Designing a nanobody against a Mesorhizobium DUF982 protein

A methionine on a helix marks the binding site on this target, a DUF982 domain-containing protein from Mesorhizobium. Side chains from the starting nanobody's CDR1, CDR2 and framework all gather around it.

Target sequence: MDAEEFGSPIFVKRAPYIVQEIASLADAIDFLSDWPEDQRDLIHQTALQACYDAEDGHKPLSAAHHAFIDFARQVAILEDPISAMQWIAACKKRRA

Starting nanobody: QVQLVESGGGLVQAGGSLRLSCAASGRTFNISITGWYRQAPGKQRELVAAINSGGRTYYGDFVKGRFTISRGNAKNTVYLQMNSLSVEDTAVYYCAALESIYEGGKRLYNPSSAYWGQGTQVTVSS

Modelled complex:
Amino acid sequence: MDAEEFGSPIFVKRAPYIVQEIASLADAIDFLSDWPEDQRDLIHQTALQACYDAEDGHKPLSAAHHAFIDFARQVAILEDPISAMQWIAACKKRRA
Amino acid sequence: QVQLVESGGGLVQAGGSLRLSCAASGRTFNISITGWYRQAPGKQRELVAAINSGGRTYYGDFVKGRFTISRGNAKNTVYLQMNSLSVEDTAVYYCAALESIYEGGKRLYNPSSAYWGQGTQVTVSS
């Protein structure tokens, strides 16, 4: 169990039917480090730097949390757990 | 592989309370989110409440503090306490559970593979 867990996990859309949980600083850094290099812009750089600064103790964990959410929102992968669960309800109750 | 059994539904007067239970059995180790959904006639199914394995809770906006979701310790049972019920709460209430998959150090969810109970009717009379 990582000592740097977010108080509220972040959910991101990874594929049409796959949602990934980002629950820790390590998860966030890993995700940002895997982001395609040709798509890394200022908001990606800000999020990654905030995560490293939190890891070093220079910034609070909440700063990294907010910056990752901002990144995920900007690149349109941020998923709300309630929205994902409502989508499940819609999929399972389709009537012919 | 996972079976969900709801109980606690029934007929209740407006302003009353009911407590729904959802008991999970089978291979429940990977269940990471359990929730309650409801569907009234002619309406879309909607999220009422959910709870994850860490105890964090989520509620639909219409709940407005009237309902509380909880989990029994050491048991695969999730409860929905419904207070201050009104006619608008009349619906079939479904329990659903979502597995997580752990791949390459990542926790992933596939919402389309959720388990569902058969549903329990809640009817609120005025």
């Amino acid at each position: 169990m990582d000592a740097e867990e977010f108080g509220s996990p972040i959910f991101v859309k990874r594929a049409p039917y796959i949602v990934q949980e980002i629950a820790s600083l390590a998860d966030a850094i890993d995700f940002l480090s895997d982001w395609p290099e040709d798509q890394r812009d200022l908001i990606h750089q800000t999020a990654l730097q905030a995560c490293y600064d939190a890891e070093d103790g220079h910034k609070p964990l909440s700063a990294a949390h907010h910056a990752f959410i901002d990144f995920a929102r900007q690149v349109a992968i941020l998923e709300d757990p309630i929205s994902a669960m409502q989508w499940i309800a819609a999929c399972k109750k389709r009537r012919a | 592989q996972v079976q969900l059994v709801e109980s606690g539904g029934g007929l209740v007067q407006a302003g009353g309370s009911l407590r729904l239970s959802c008991a999970a059995s089978g291979r429940t180790f990977n269940i990471s989110i359990t929730g309650w959904y409801r569907q009234a006639p002619g309406k879309q199914r909607e999220l009422v409440a959910a709870i994850n394995s860490g105890g964090r809770t989520y509620y639909g906006d219409f709940v407005k503090g009237r309902f509380t979701i909880s989990r029994g310790n050491a048991k695969n049972t999730v409860y929905l306490q419904m207070n201050s019920l009104s006619v608008e709460d009349t619906a079939v209430y479904y329990c659903a559970a979502l597995e997580s998959i752990y791949e390459g150090g990542k926790r992933l969810y596939n919402p389309s593979s959720a388990y569902w109970g058969q549903g329990t009717q809640v009817t609120v009379s005025s």

Numbering runs sequentially along each chain and follows no antibody scheme. The methionine is target M85, met by binder I33, Y37 and A50. Nearby, CDR3 lies along a target strand, where binder R107 and Y109 form backbone hydrogen bonds with target E21 and V19. All structures and binding outcomes here are computed predictions, and none comes from an experiment.

Each variant mutates the running best, initially the starting nanobody, and is compared with it.

1. R107Y and L108F place aromatic rings side by side in CDR3. Binder R107 forms a salt bridge with target E21 besides its backbone bond, and L108 rests on target I18 and Q20. The variant ranks worse and is set aside. Its position on the target cannot be modelled reliably, so contacts cannot explain the result or single out either mutation.

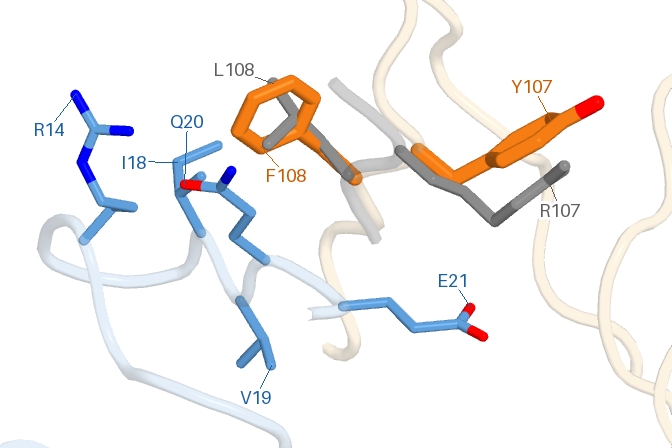
L108F and R107Y near target R14, I18, V19, Q20 and E21, with old side chains gray, new ones orange and target residues blue. Throughout, dashed lines are the polar contacts of just the one model drawn; a bond that most other predictions lack is treated as absent in the text.

2. P111L replaces a CDR3 proline that lies against target W87 and I88. Predicted affinity rises, and this becomes the running best. The leucine contacts target Y17, V19 and A84 and forms a backbone hydrogen bond with Y17. Binder S112 also reaches Y17, while L108 leaves target I18. Unlike proline, leucine has a backbone NH to donate, so it probably extends the strand pairing while covering a hydrophobic patch.

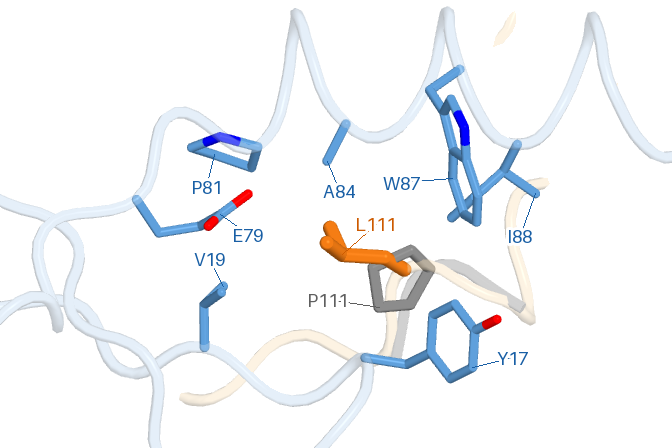
P111L among target Y17, V19, A84, W87 and I88.

3. R107Y now comes with N110F, which replaces a CDR3 asparagine resting on target I18. The arginine is still paired with target E21. This variant underperforms in silico and is dropped. F110 stays on I18, whereas Y107 keeps only the backbone bond to E21. Losing the salt bridge is a plausible cost, though the mutations are not separated.

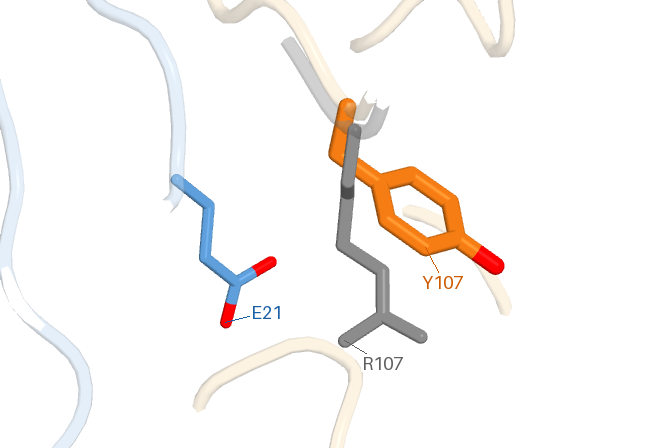
R107Y beside target E21.

4. A50M lengthens a CDR2 alanine that has no consistent target contact in the running best. The mutation is predicted to be tolerated, with no clear gain, and is not kept. The new side chain reaches target M85, which may already be covered well enough by its other neighbours.

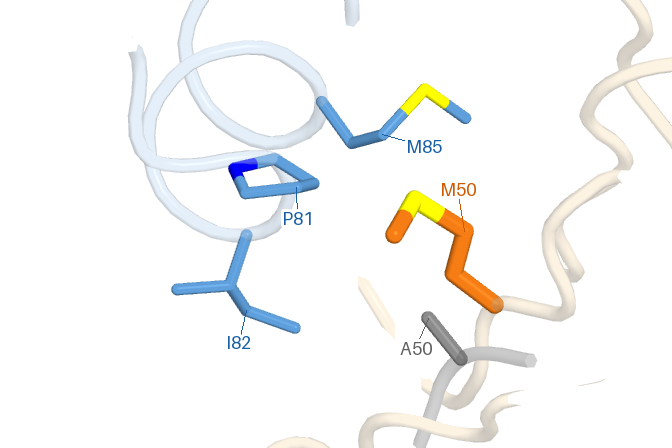
A50M near target P81, I82 and M85.

5. R56Y changes a CDR2 arginine that only grazes target S8. Predicted binding is far stronger, and the mutation joins the running best. The tyrosine lies across the target loop at G7, S8 and P9, and binder L108 regains target I18. A ring probably suits this uncharged stretch better than a long, flexible, charged side chain.

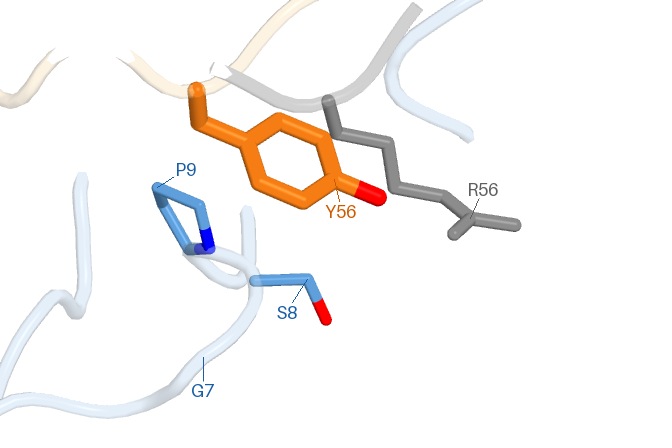
R56Y at target G7, S8 and P9.

6. G54R and K106R introduce arginines in CDR2 and CDR3. Binder G54 has no stable contact, while K106 touches target Q20 and forms salt bridges with D30 and D34. The variant ranks better, and both mutations carry forward. R54 gains a salt bridge with target E5. R106 retains the lysine's partners and also presses against D34, although it approaches the positive target R14. The new charge pair is a likely benefit, but either mutation could contribute.

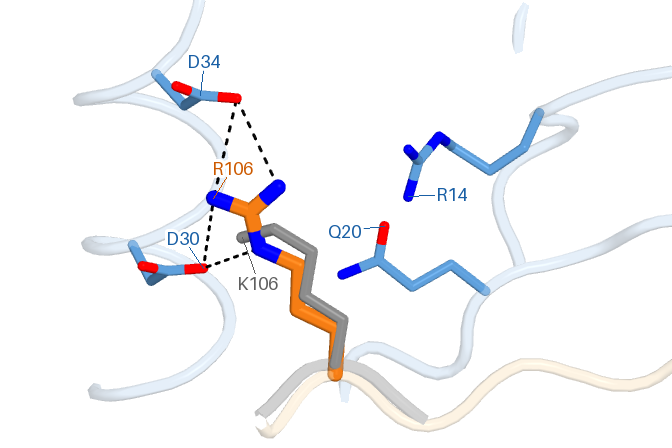
K106R among target R14, Q20, D30 and D34.

7. I101Y alters a CDR3 isoleucine with no lasting hold on the target. Predicted affinity is essentially unchanged, so isoleucine stays. The tyrosine just brushes target I18, and binder L108 loses its contact there, suggesting that the larger side chain adds little useful surface.

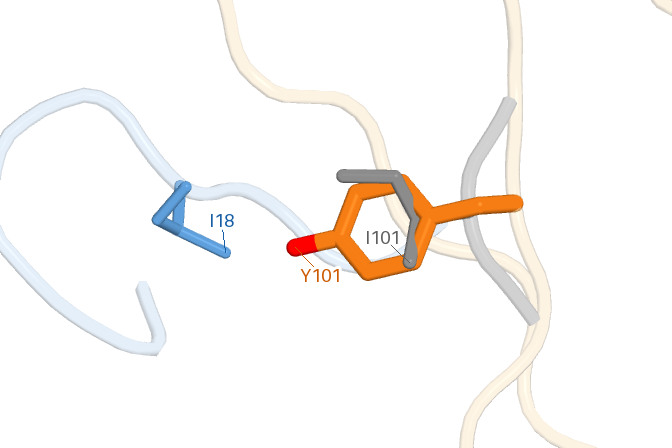
I101Y near target I18.

8. R106H, Y109W and S112Y all change CDR3. Binder R106 pairs with target D30 and D34. Y109 covers target F11, V19 and E21 and hydrogen bonds to E21, while S112 touches target Y17 and C91. The variant ranks far worse and is discarded. H106 exchanges the salt bridges for hydrogen bonds to target Q20 and D34, W109 trades E21 for target M85, and Y112 adds target R94. The new contacts apparently cannot repay the lost polar pairings, though no single mutation can be blamed.

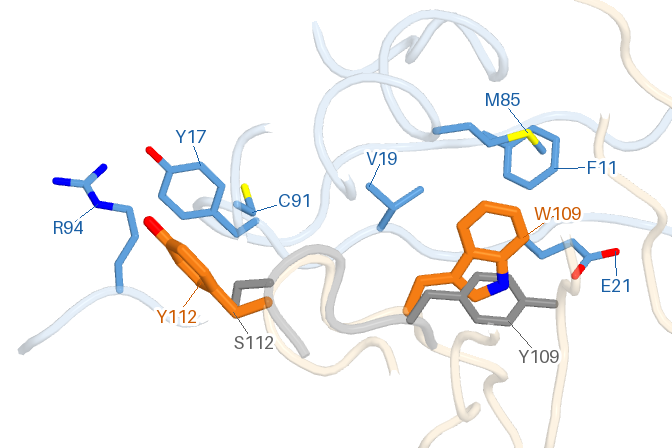
Y109W and S112Y with target F11, Y17, V19, E21, M85, C91 and R94.

9. Y59R in CDR2 accompanies L98F and L108V in CDR3. Binder Y59 skims target I82, L98 sits on target I88, and L108 spans target I18 and Q20. Predicted affinity falls steeply, and none is retained. R59 and F98 keep the old partners, but V108 loses I18, and binder W116 loses I88. Valine may be too short, or phenylalanine may crowd the helix, and the added charge cannot be ruled out.

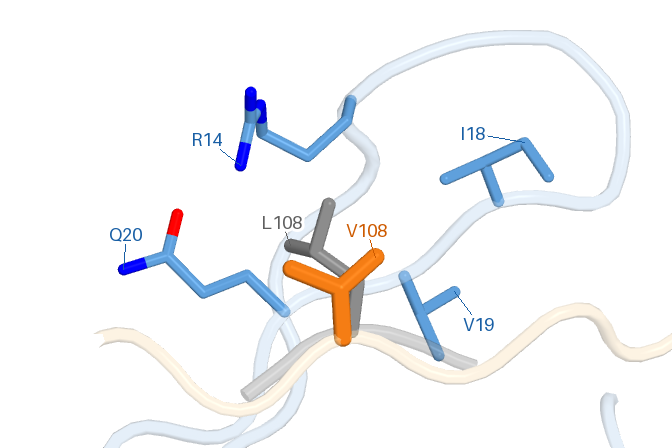
L108V beside target R14, I18, V19 and Q20.

10. L111G removes a side chain that now touches target Y17, V19, A84 and I88. This is predicted to be very damaging, and leucine remains. Glycine preserves the backbone bond to Y17 but none of the packing. The hydrogen bond alone therefore seems insufficient: the position appears to need nonpolar bulk between the target's strand and helix, and glycine may also loosen CDR3.

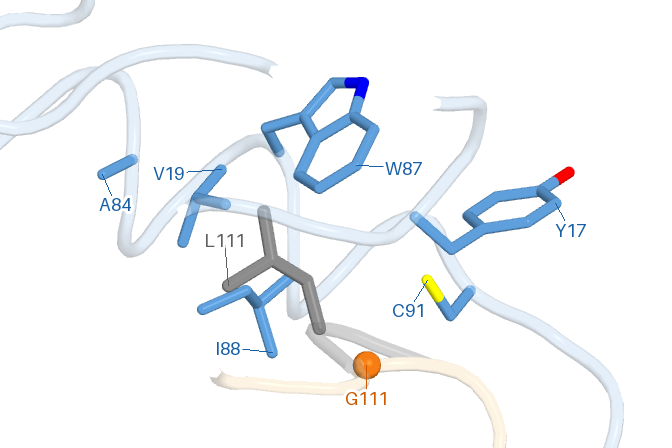
L111G among target Y17, V19, A84, W87, I88 and C91.

11. L108Y enlarges the residue on target I18 and Q20, while S112G trims the one on target Y17 and C91. The variant ranks about level with the running best and is not adopted. Y108 keeps the leucine's partners and adds target R14, whereas G112 makes only faint contact. Both mutations may be harmless, or a gain may offset a loss.

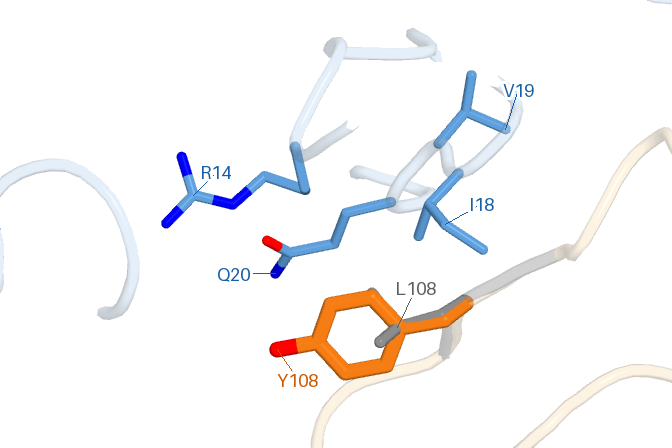
L108Y beside target R14, I18, V19 and Q20.

12. Y56M, R107Y and L108Y replace the ring on target G7 to P9, the arginine paired with target E21, and the leucine on target I18 and Q20. Predicted binding is much weaker, so the running best stands. M56 touches only S8, Y107 again lacks the salt bridge, and Y108 again adds target R14. Since L108Y appears in the neutral variant 11, suspicion falls mainly on the other mutations.

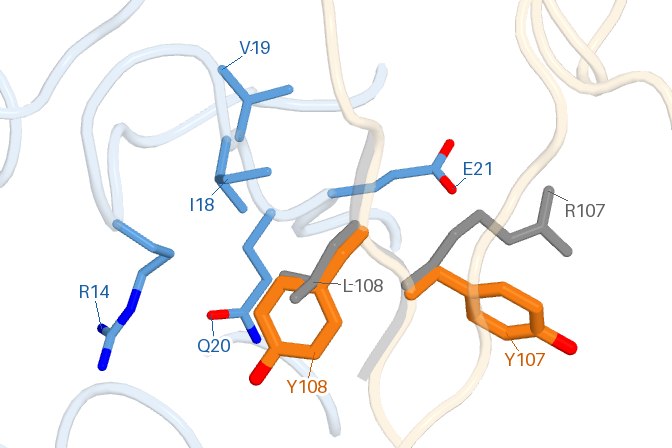
L108Y and R107Y along target R14, I18, V19, Q20 and E21.

13. Y56P puts proline in place of the tyrosine covering target G7, S8 and P9. Predicted binding holds roughly steady, and tyrosine is kept. Proline touches only P9, but binder N52 gains a hydrogen bond to target E21, and R54 settles against target E21 and A23. These adjustments in CDR2 may compensate for the smaller ring, so aromatic character does not seem essential here.

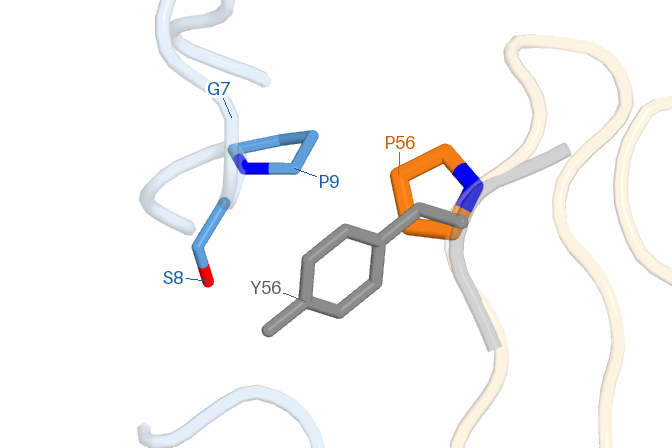
Y56P at target G7, S8 and P9.

14. Y109F removes the hydroxyl from the tyrosine that hydrogen bonds to target E21, and L111P replaces the leucine on target Y17, V19, A84 and I88. The pair underperforms badly in silico and is dropped. F109 keeps target F11 and V19 but loses E21. P111 touches target V19 and W87, without the backbone bond to Y17. Either loss could matter.

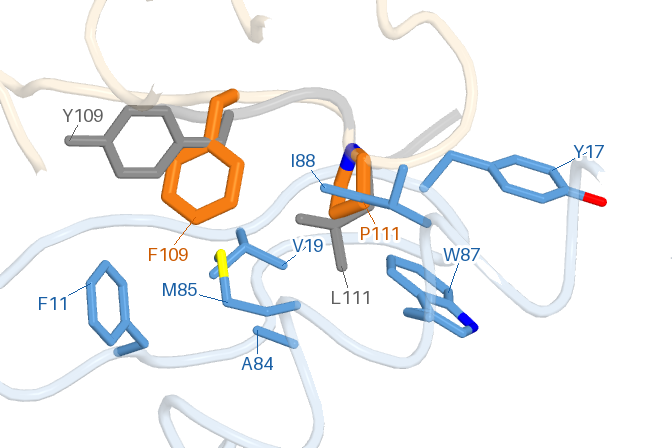
L111P and Y109F with target F11, Y17, V19, A84, M85, W87 and I88.

15. L111P alone replaces that same leucine, with its hydrophobic contacts and backbone bond to target Y17. It ranks far worse, and leucine stays. Proline returns to target W87 and I88 and gives up the bond, supporting the reasoning in variant 2. This mutation could account for the fall in variant 14, which leaves the effect of Y109F unknown.

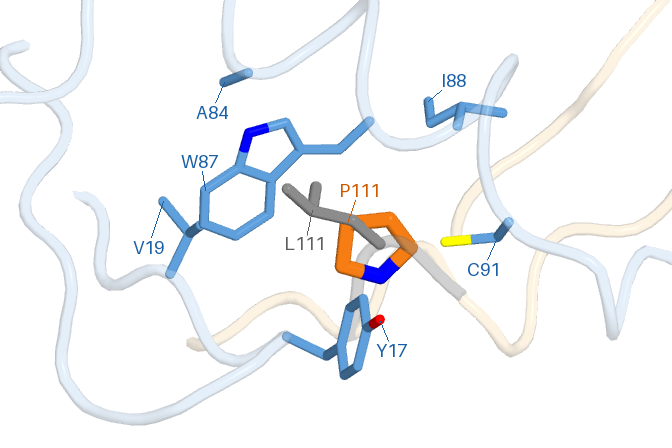
L111P among target Y17, V19, A84, W87, I88 and C91.

16. N110D gives a negative charge to the CDR3 residue lying on target I18. The ranking hardly moves, and the running best is unchanged. Aspartate makes the same contact, probably because it resembles asparagine in shape, and it finds no charged partner.

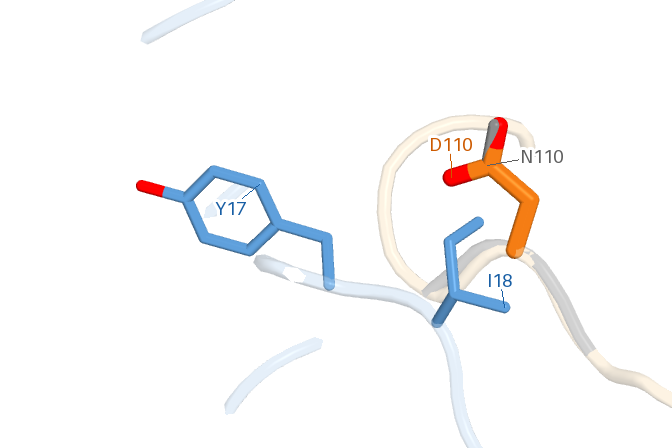
N110D near target Y17 and I18.

17. A114M extends a CDR3 alanine that is in marginal contact with target I88. Predicted affinity falls sharply, so alanine is retained. Methionine does lie against I88, but binder Y37 loses that residue, L111 loses target A84, and R106 fits less closely against target D34. The added bulk probably displaces neighbours that were already well seated.

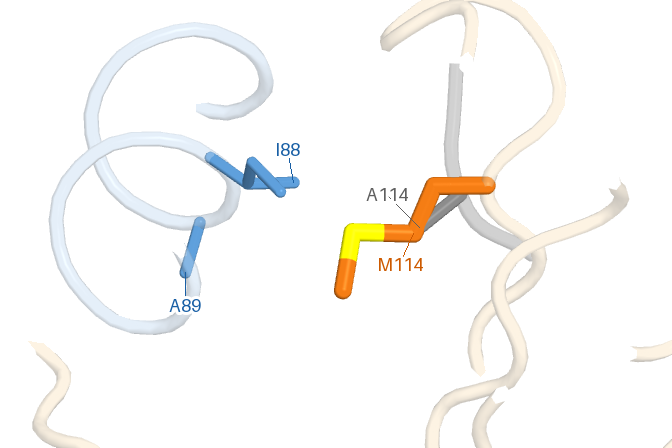
A114M beside target I88 and A89.

18. S53T and Y58W in CDR2 are combined with N110D. Binder S53 has no regular contact, Y58 lies on target P81, I82 and M85, and N110 touches target I18. The variant outperforms the running best in silico and replaces it. W58 holds the helix contacts and also reaches target P9, while T53 and D110 add none. Binder R54 gains a hydrogen bond to the backbone of target F6, and S112 meets target K93, though Y56 leaves target G7. Tryptophan spanning helix and loop is the likeliest explanation, but it is never tested alone.

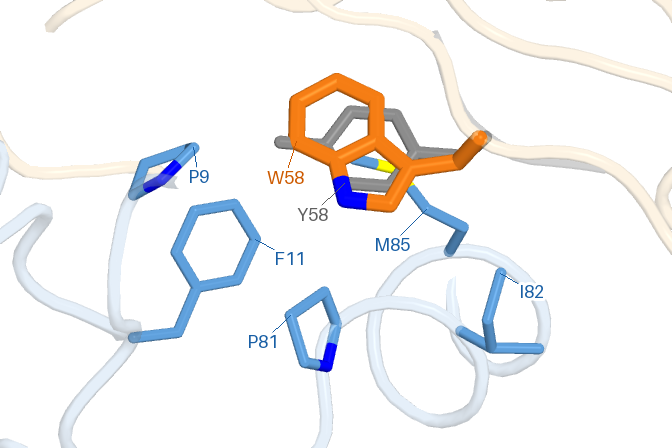
Y58W among target P9, F11, P81, I82 and M85.

Variant 18 is the overall best. It carries S53T, G54R, R56Y, Y58W, K106R, N110D and P111L, ranks far better than the start, and has a confidently predicted interface.

Final nanobody: QVQLVESGGGLVQAGGSLRLSCAASGRTFNISITGWYRQAPGKQRELVAAINTRGYTWYGDFVKGRFTISRGNAKNTVYLQMNSLSVEDTAVYYCAALESIYEGGRRLYDLSSAYWGQGTQVTVSS

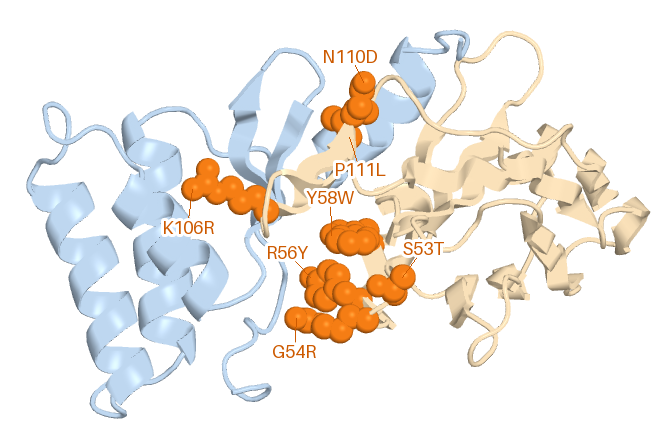
The final complex, with the target pale blue, the binder pale orange and side chains that differ from the start as orange spheres.

For this target, the predictions favor a CDR3 whose backbone at positions 107, 109 and 111 pairs with target E21, V19 and Y17. The clearest preference is at binder 111, where leucine supplies both a backbone NH and hydrophobic bulk. Binder 108 appears to need enough length to reach target I18, as leucine and tyrosine do, and tyrosine at 109 both covers target F11 and bonds to E21.

Around that strand, the predictions favor arginines facing the target's acids: binder 54 with E5, 106 with D30 and D34, and 107 with E21. That evidence comes from combined mutations. In CDR2 they favor a ring at 56, tyrosine or proline, against target P9, and probably a large aromatic at 58. Binder I33, Y37, L47 and W116 complete the hydrophobic cover over the helix bearing target M85 and I88.

The choices to avoid are proline or glycine at binder 111, arginine at 56, a bulky residue such as methionine at 114 and, less certainly, loss of positive charge at 106 or 107. Larger side chains at 50 and 101 bring no predicted benefit, so a new contact should always be weighed against what happens to its neighbours.